# Nanobody design review: a clostridial flavodoxin-like domain

Target, a flavodoxin-like domain-containing protein from unclassified Clostridia: MKILIAYYSKTGNTQFVAEKLAEELSKENTVEVKKIELKKPLGIFKGSWEAIRGKEPEILDLGISPADYDMVCIGCPIWAFNPHPAFNSIVSQCGSLSGIKTAVFATHGGQKKNALGKMVERVKDKGAEKVLYADFMVEDKEKTARKIESFAINLLSGF

Starting binder, a 125-residue nanobody: QVQLVESGGGSVQAGGSLRLSCVASGDLSGYNFRGWFRQAPGKEREGVAALTTSSGTAYYADSVKGRFTVSLDNAKNTVYLQMNSLKPEDTALYYCAAIRLLGLGEGQIVLSYYWGQGTQVTVSA

Folding the sequences together gives this model.
Amino acid sequence: MKILIAYYSKTGNTQFVAEKLAEELSKENTVEVKKIELKKPLGIFKGSWEAIRGKEPEILDLGISPADYDMVCIGCPIWAFNPHPAFNSIVSQCGSLSGIKTAVFATHGGQKKNALGKMVERVKDKGAEKVLYADFMVEDKEKTARKIESFAINLLSGF
Amino acid sequence: QVQLVESGGGSVQAGGSLRLSCVASGDLSGYNFRGWFRQAPGKEREGVAALTTSSGTAYYADSVKGRFTVSLDNAKNTVYLQMNSLKPEDTALYYCAAIRLLGLGEGQIVLSYYWGQGTQVTVSA
Repeated sequence: MKILIAYYSKTGNTQFVAEKLAEELSKENTVEVKKIELKKPLGIFKGSWEAIRGKEPEILDLGISPADYDMVCIGCPIWAFNPHPAFNSIVSQCGSLSGIKTAVFATHGGQKKNALGKMVERVKDKGAEKVLYADFMVEDKEKTARKIESFAINLLSGF
Repeated sequence: QVQLVESGGGSVQAGGSLRLSCVASGDLSGYNFRGWFRQAPGKEREGVAALTTSSGTAYYADSVKGRFTVSLDNAKNTVYLQMNSLKPEDTALYYCAAIRLLGLGEGQIVLSYYWGQGTQVTVSA
């Protein structure tokens, strides 16, 4: 399969998950990894407000087209019980996800509430049908690496 | 123990003004963000306005920008919401919140709230 992993990461936690997921999936698939950058950085207050409001901040255009891939995975950290607002911008920029195997993943420090549910709803609004998802607390890297491995197996067999 | 008490709600005609107050008591150390949220019948609670307690930087929902002003009187431990040019769609139960935002290591933002009981705002056509 040809797989895209697109993600936003502020401090490297989501980047760690995305890179490990790409490593696992690359064993038998072609994987492209795209780190998404904000046009303007978001601080804790503005970023939390925008996460609460479900805003779509400007991102640098990566020129991604989901139609070029068999599977698209989109990741972000969780801020203020919501997906980081960059996730909303990535999904908005993706175009249609109809007919494309779609997954979402999130990193957090233990406070996630329904952030993953909100992520799933956004990709479904773009035409995704069955959406696989996972969340990761990145404080224990060995446990996180095993959960990433399990998620990769699920992505290859669970659609 | 933190308590938040809203006041200033009521009924007004469209185009009118109201000023909401939220008096806080108790230890708010570390509660660095104050906000107003609202919930209309059958809708989810939404953020309306918020400000930082240190610099007073304010944030607004697009639907209220230019009409509402949030402010804080630190000496009275009171946050205000001045609501001008009110519309029927502003009708809701308005809650104040004291919010603790922490940027932890690992790129996470942790959030804790104290909520008031709410004050009703009704705007008739």

The site has two neighbouring parts. A target helix presents Ile44, Phe45, Ser48, Trp49 and Arg53 to the binder's three CDR loops and framework. Beside it, CDR3 reaches target Thr11, Asn13, Trp79 to Phe81, and His108 to Gln111.

All structures and binding outcomes here come from computation, not experiment. Mutations are always in the binder, and numbering runs sequentially along each chain, without an antibody scheme. Each mutant is built on, and compared with, the best design so far.

## The helix face and its edge

The mutation p.Tyr59His is predicted to impair binding severely. In CDR2, Tyr59 lies against target Phe45, Lys46 and Trp49, whereas the histidine mutant has no reliable pose. A smaller, more polar ring probably covers this aromatic patch poorly.

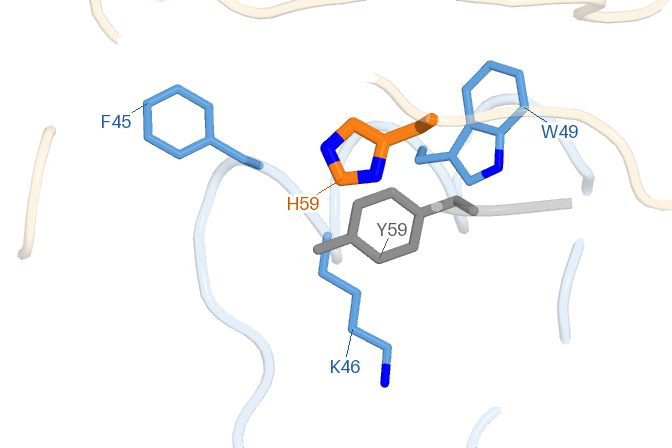
The site of p.Tyr59His with target Phe45, Lys46 and Trp49, showing the old side chain in gray, the new in orange and target residues in blue. In every panel, a dashed line is a polar contact in that particular model; only those that persist from model to model count as bonds in the text.

With p.Ala50Tyr, predicted binding falls sharply. The methyl group of CDR2 Ala50 touches target Trp49, and with tyrosine the binder cannot be placed with confidence. There is probably no room for a ring here.

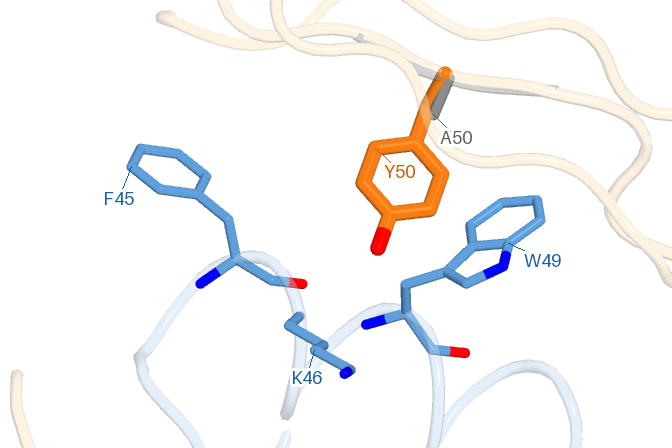
The p.Ala50Tyr mutant laid onto the earlier pose, with target Phe45, Lys46 and Trp49.

Next, p.Ile109Tyr is predicted to impair binding greatly. In CDR3, Ile109 sits against target Ile44 and Trp79, where the helix meets the neighbouring surface. The mutant's pose is uncertain, suggesting that a compact, branched side chain fits this junction better than a long aromatic one.

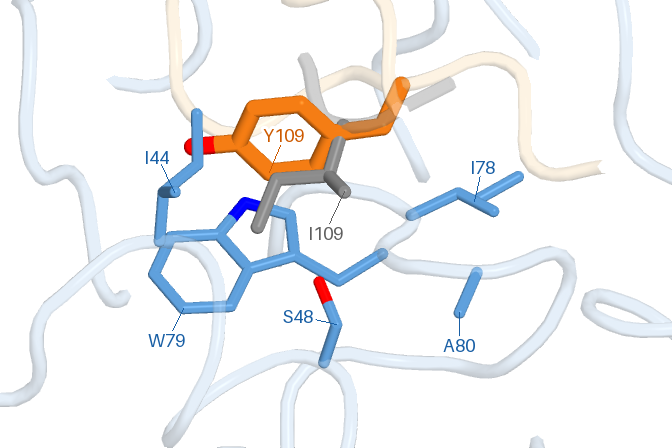
A view of p.Ile109Tyr with target Ile44, Ser48 and Trp79.

The substitution p.Thr52Ser is also expected to impair binding heavily. CDR2 Thr52 rests on target Phe45, and serine yields no dependable complex. Serine keeps the hydroxyl but lacks the methyl, so the nonpolar branch seems to be what matters.

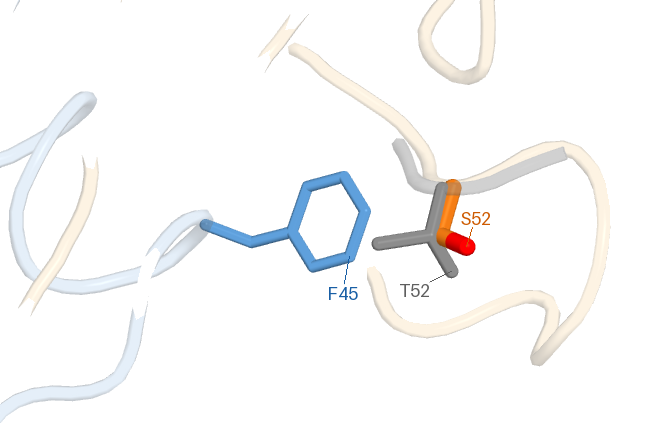
The p.Thr52Ser mutant superposed on the earlier pose, beside target Phe45.

For p.Leu101Asp + p.Leu102Gln, the prediction is a large loss of binding. In CDR3, Leu101 covers target Ile44, Phe45 and Ser48, while Leu102 only grazes Ile44. No trustworthy pose remains. Putting a charge against hydrophobic residues is a plausible cause, but the two mutations are not separated. The starting design is still the best so far.

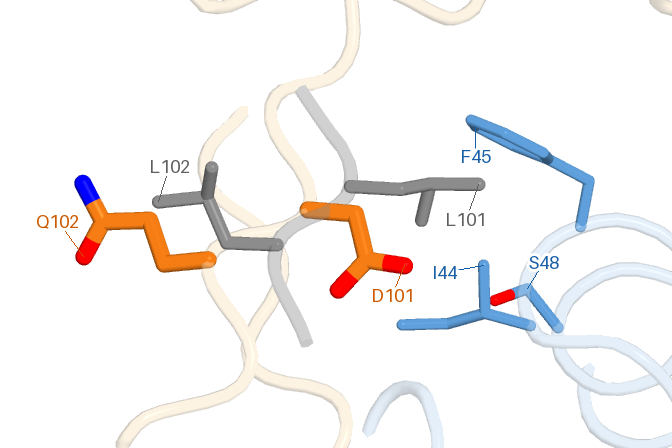
The pair p.Leu101Asp + p.Leu102Gln near target Ile44, Phe45 and Ser48.

## CDR3 along the strands and loops

The mutation p.Leu111Ala is predicted to improve binding. Alanine retains leucine's contacts with target Ala80 and Phe81 and its backbone hydrogen bond to target Gln111. Binder Ile109 gains a backbone-to-backbone hydrogen bond with target Ala80, while binder Gln108 loses its bond to the backbone of target His108. Less bulk may let CDR3 settle closer. Ala111 is carried forward.

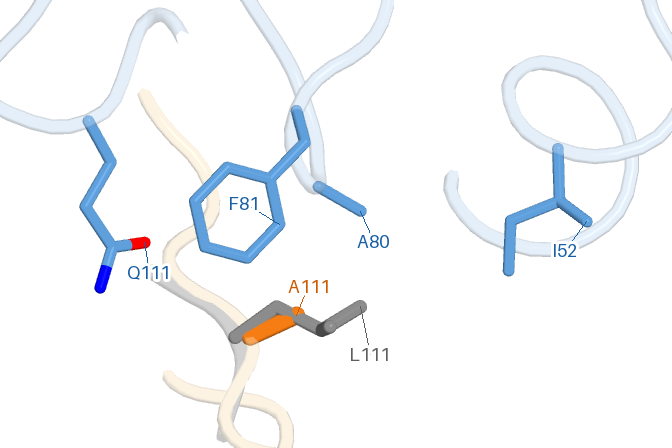
Position 111 in p.Leu111Ala, with target Ala80, Phe81 and Gln111.

Trimming a nearby side chain with p.Ile109Val is predicted to improve binding further. Valine still meets target Ile44 and Trp79, and its backbone now pairs with target Ile78 as well as Ala80. Binder Gln108 also gains a hydrogen bond to target Asn13. Valine keeps isoleucine's branched shape, which suits an extended backbone, and may fit a little more easily. This becomes the best design so far.

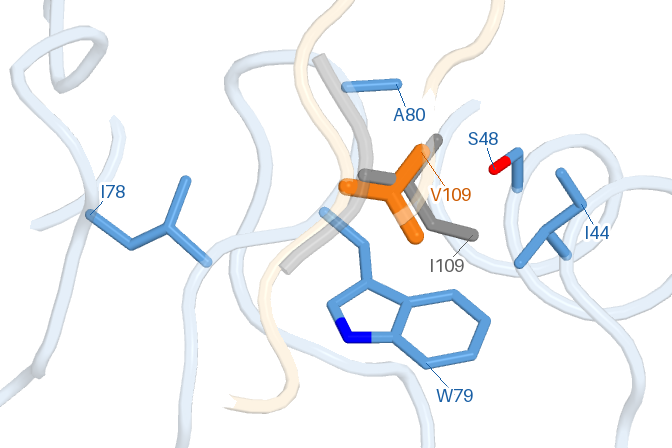
A close-up of p.Ile109Val with target Ile44, Ile78, Trp79 and Ala80.

On that design, p.Gly107Met is predicted to impair binding drastically. The backbone of binder Gly107 hydrogen-bonds to target Thr11 and Trp79. Methionine gives up both bonds and leans on target Lys10, and binder Gln108 loses its bonds to target Asn13 and Thr107. The loop probably needs glycine's small size or flexibility to lie here.

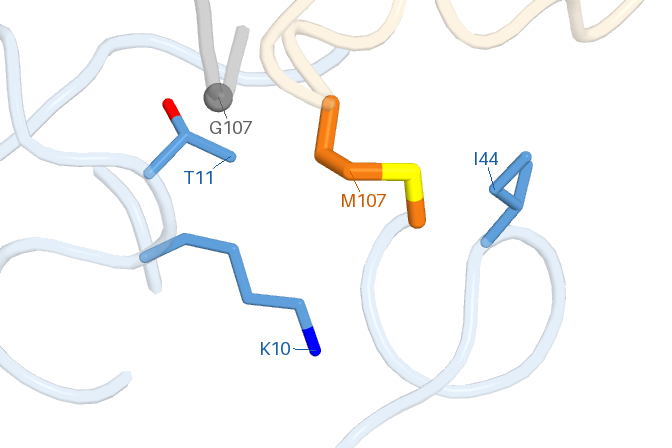
The mutation p.Gly107Met beside target Lys10 and Thr11.

Together, p.Thr52Val + p.Gln108Glu are predicted to improve binding. Val52 touches target Phe45 as threonine did, with a methyl in place of the hydroxyl. Glu108 keeps the hydrogen bonds to target Asn13 and Thr107, and its packing extends from target His108 to include Asn13, Pro77, Thr107 and Val138. Valine may suit the aromatic ring and glutamate may seat more fully, but neither can be credited alone. Both join the best design so far.

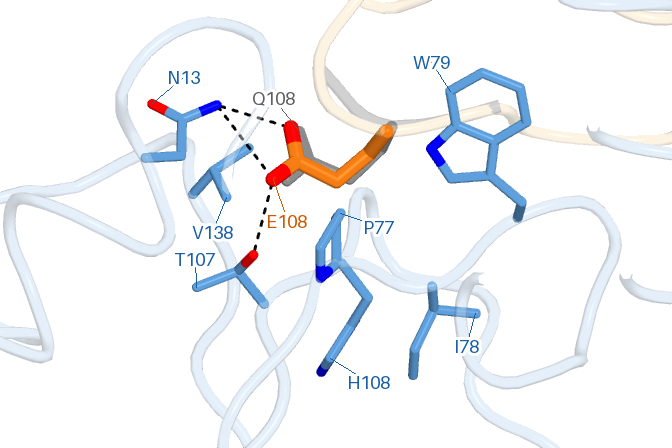
The p.Gln108Glu mutation among target Asn13, Pro77, Thr107, His108 and Val138.

## Around target Ile44 and Phe45

The mutation p.Gly103Pro leaves predicted binding essentially unchanged. In CDR3, Gly103 hardly reaches target Ile44, whereas proline packs against it, and binder Val110 gains contact with target Gly109. These additions bring no evident benefit, perhaps because position 103 is peripheral. Glycine stays.

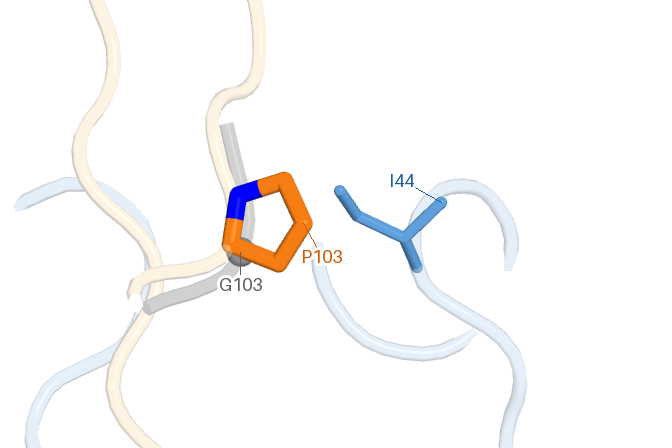
A view of p.Gly103Pro next to target Ile44.

Introducing p.Leu101Tyr is predicted to impair binding markedly. Leu101 now touches target Phe45 and Ser48; tyrosine keeps these and adds Ile44 and Ala80. However, framework Phe37 of the binder loses contact with target Ile52. The larger ring may prop the surfaces apart, so touching more residues need not mean a better fit.

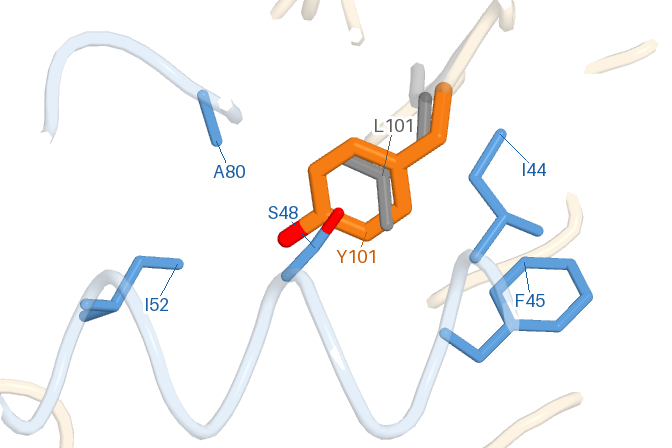
The site of p.Leu101Tyr with target Ile44, Phe45, Ser48, Ile52 and Ala80.

The combination p.Val52His + p.Ala111Leu brings a steep drop in predicted binding. It enlarges both the residue on target Phe45 and the one on target Ala80 and Phe81, and the mutant has no convincing pose. Crowding at either place could contribute, and this mutant cannot distinguish them.

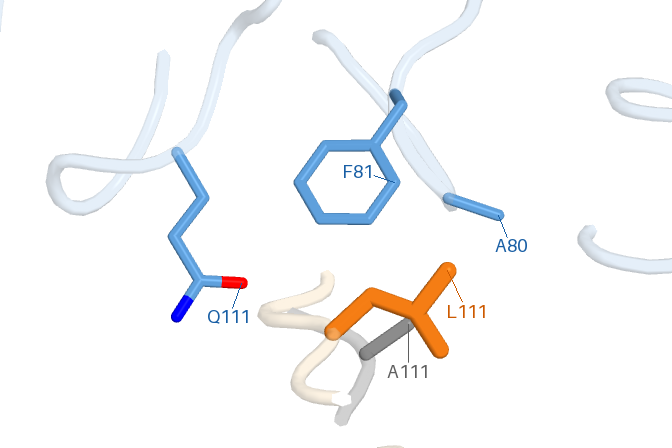
The p.Ala111Leu mutation of this pair, with target Ala80, Phe81 and Gln111.

With p.Gly103Asp + p.Val109Ile, predicted binding stays about level. Asp103 trades glycine's faint contact with target Ile44 for a salt bridge to target Lys10. Ile109 keeps valine's packing and both backbone bonds, though binder Glu108 loses touch with target Val138. A small gain and loss may cancel, or both mutations may be nearly neutral here. Neither is kept.

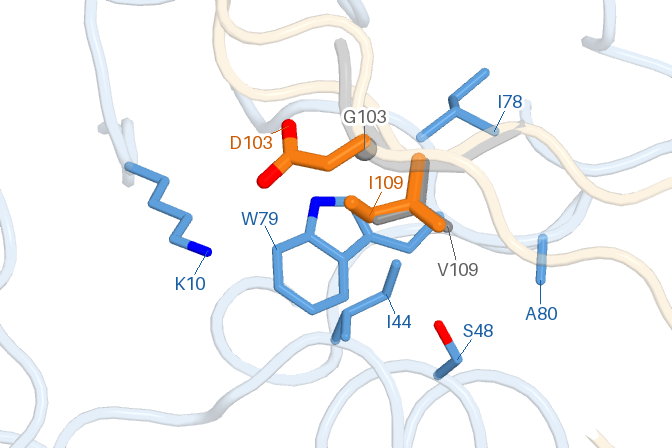
The pair p.Gly103Asp + p.Val109Ile with target Lys10, Ile44, Ile78, Trp79 and Ala80.

In CDR1, p.Phe33Asn is predicted to impair binding strongly. Binder Phe33 packs against target Phe45, and the asparagine mutant cannot be positioned reliably. A small polar amide is probably a poor substitute for ring-to-ring contact.

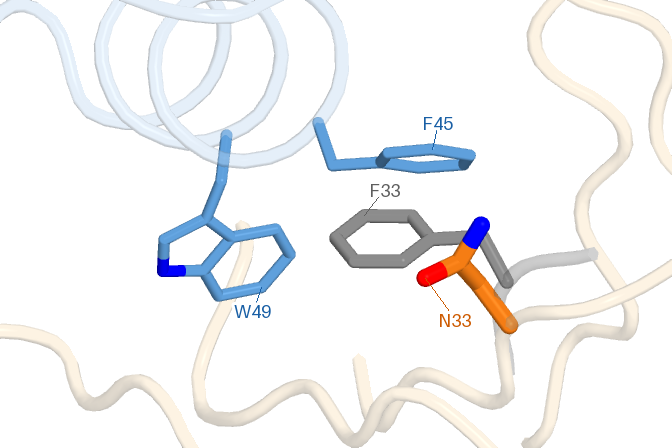
A close-up of p.Phe33Asn with target Phe45 and Trp49.

## The loop at target Ala80 and Phe81

The pair p.Glu106Gly + p.Ala111Tyr is predicted to impair binding. Binder Glu106 only brushes target Thr11, while glycine makes backbone hydrogen bonds to Thr11 and Asn13. Tyr111 adds target Trp79 to alanine's contacts but loses the backbone bond to target Gln111, and binder Glu108 loses target Val138. New contacts from binder Phe33 to target Trp49, and from binder Tyr59 to the target Lys46 backbone, do not compensate. Tyrosine may displace CDR3, though a cost from glycine cannot be excluded.

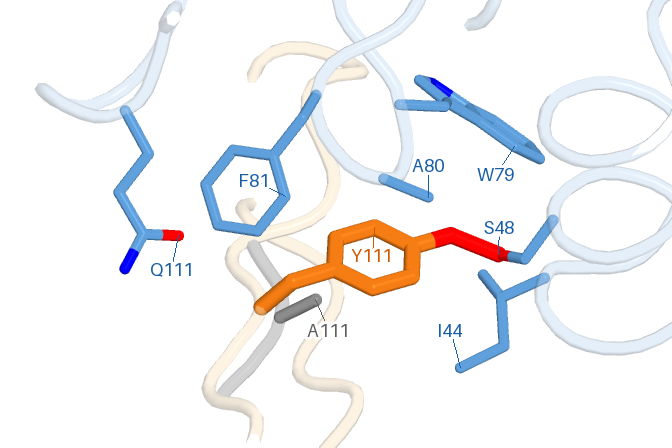
The p.Ala111Tyr mutation with target Trp79, Ala80, Phe81 and Gln111.

On its own, p.Ala111Leu is predicted to impair binding. Leucine still touches target Ala80 and Phe81, but the backbone bond to target Gln111 disappears, and binder Glu108 loses target Pro77 and Val138. Bulk here appears to disturb the seating of neighbouring CDR3 residues. The loss is milder than with p.Val52His + p.Ala111Leu, which suggests that His52 carries a cost of its own.

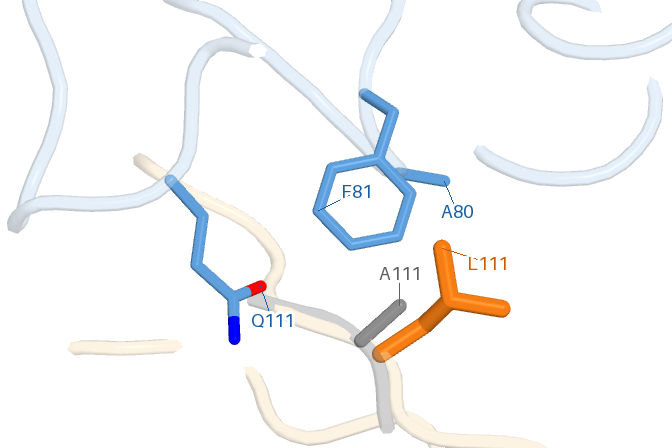
The single mutation p.Ala111Leu with target Ala80, Phe81 and Gln111.

## What this target wants

The best design overall carries p.Thr52Val + p.Gln108Glu + p.Ile109Val + p.Leu111Ala. It is predicted to bind far better than the starting nanobody, with a confidently modelled interface.

Its sequence: QVQLVESGGGSVQAGGSLRLSCVASGDLSGYNFRGWFRQAPGKEREGVAALVTSSGTAYYADSVKGRFTVSLDNAKNTVYLQMNSLKPEDTALYYCAAIRLLGLGEGEVVASYYWGQGTQVTVSA

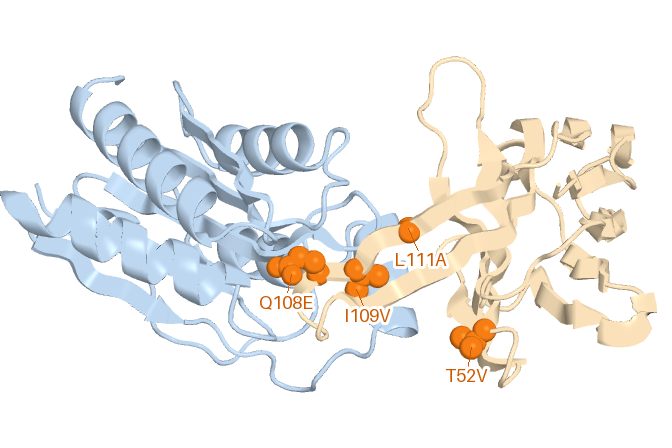
The whole final complex, with the target pale blue, the binder pale orange and the side chains that differ from the start as orange spheres.

On the helix around target Phe45 and Trp49, the predictions favor closely fitted, largely nonpolar binder residues: aromatic rings at 33 and 59, alanine at 50, a small branched side chain at 52 and leucine at 101. Framework Glu46 and Asp62 of the binder form salt bridges with target Arg53 and Lys55, though neither is varied.

Along CDR3, they favor compact residues that let the backbone hydrogen-bond to the target: glycine at 107, valine or possibly isoleucine at 109, and alanine at 111. Position 108 suits a polar side chain reaching target Asn13 and Thr107, with glutamate supported only alongside Val52. Position 103 appears tolerant.

The predictions argue against smaller, more polar replacements at binder positions 33, 52 and 59, and against extra bulk at 50, 101, 107, 109 and 111, even where it adds contacts.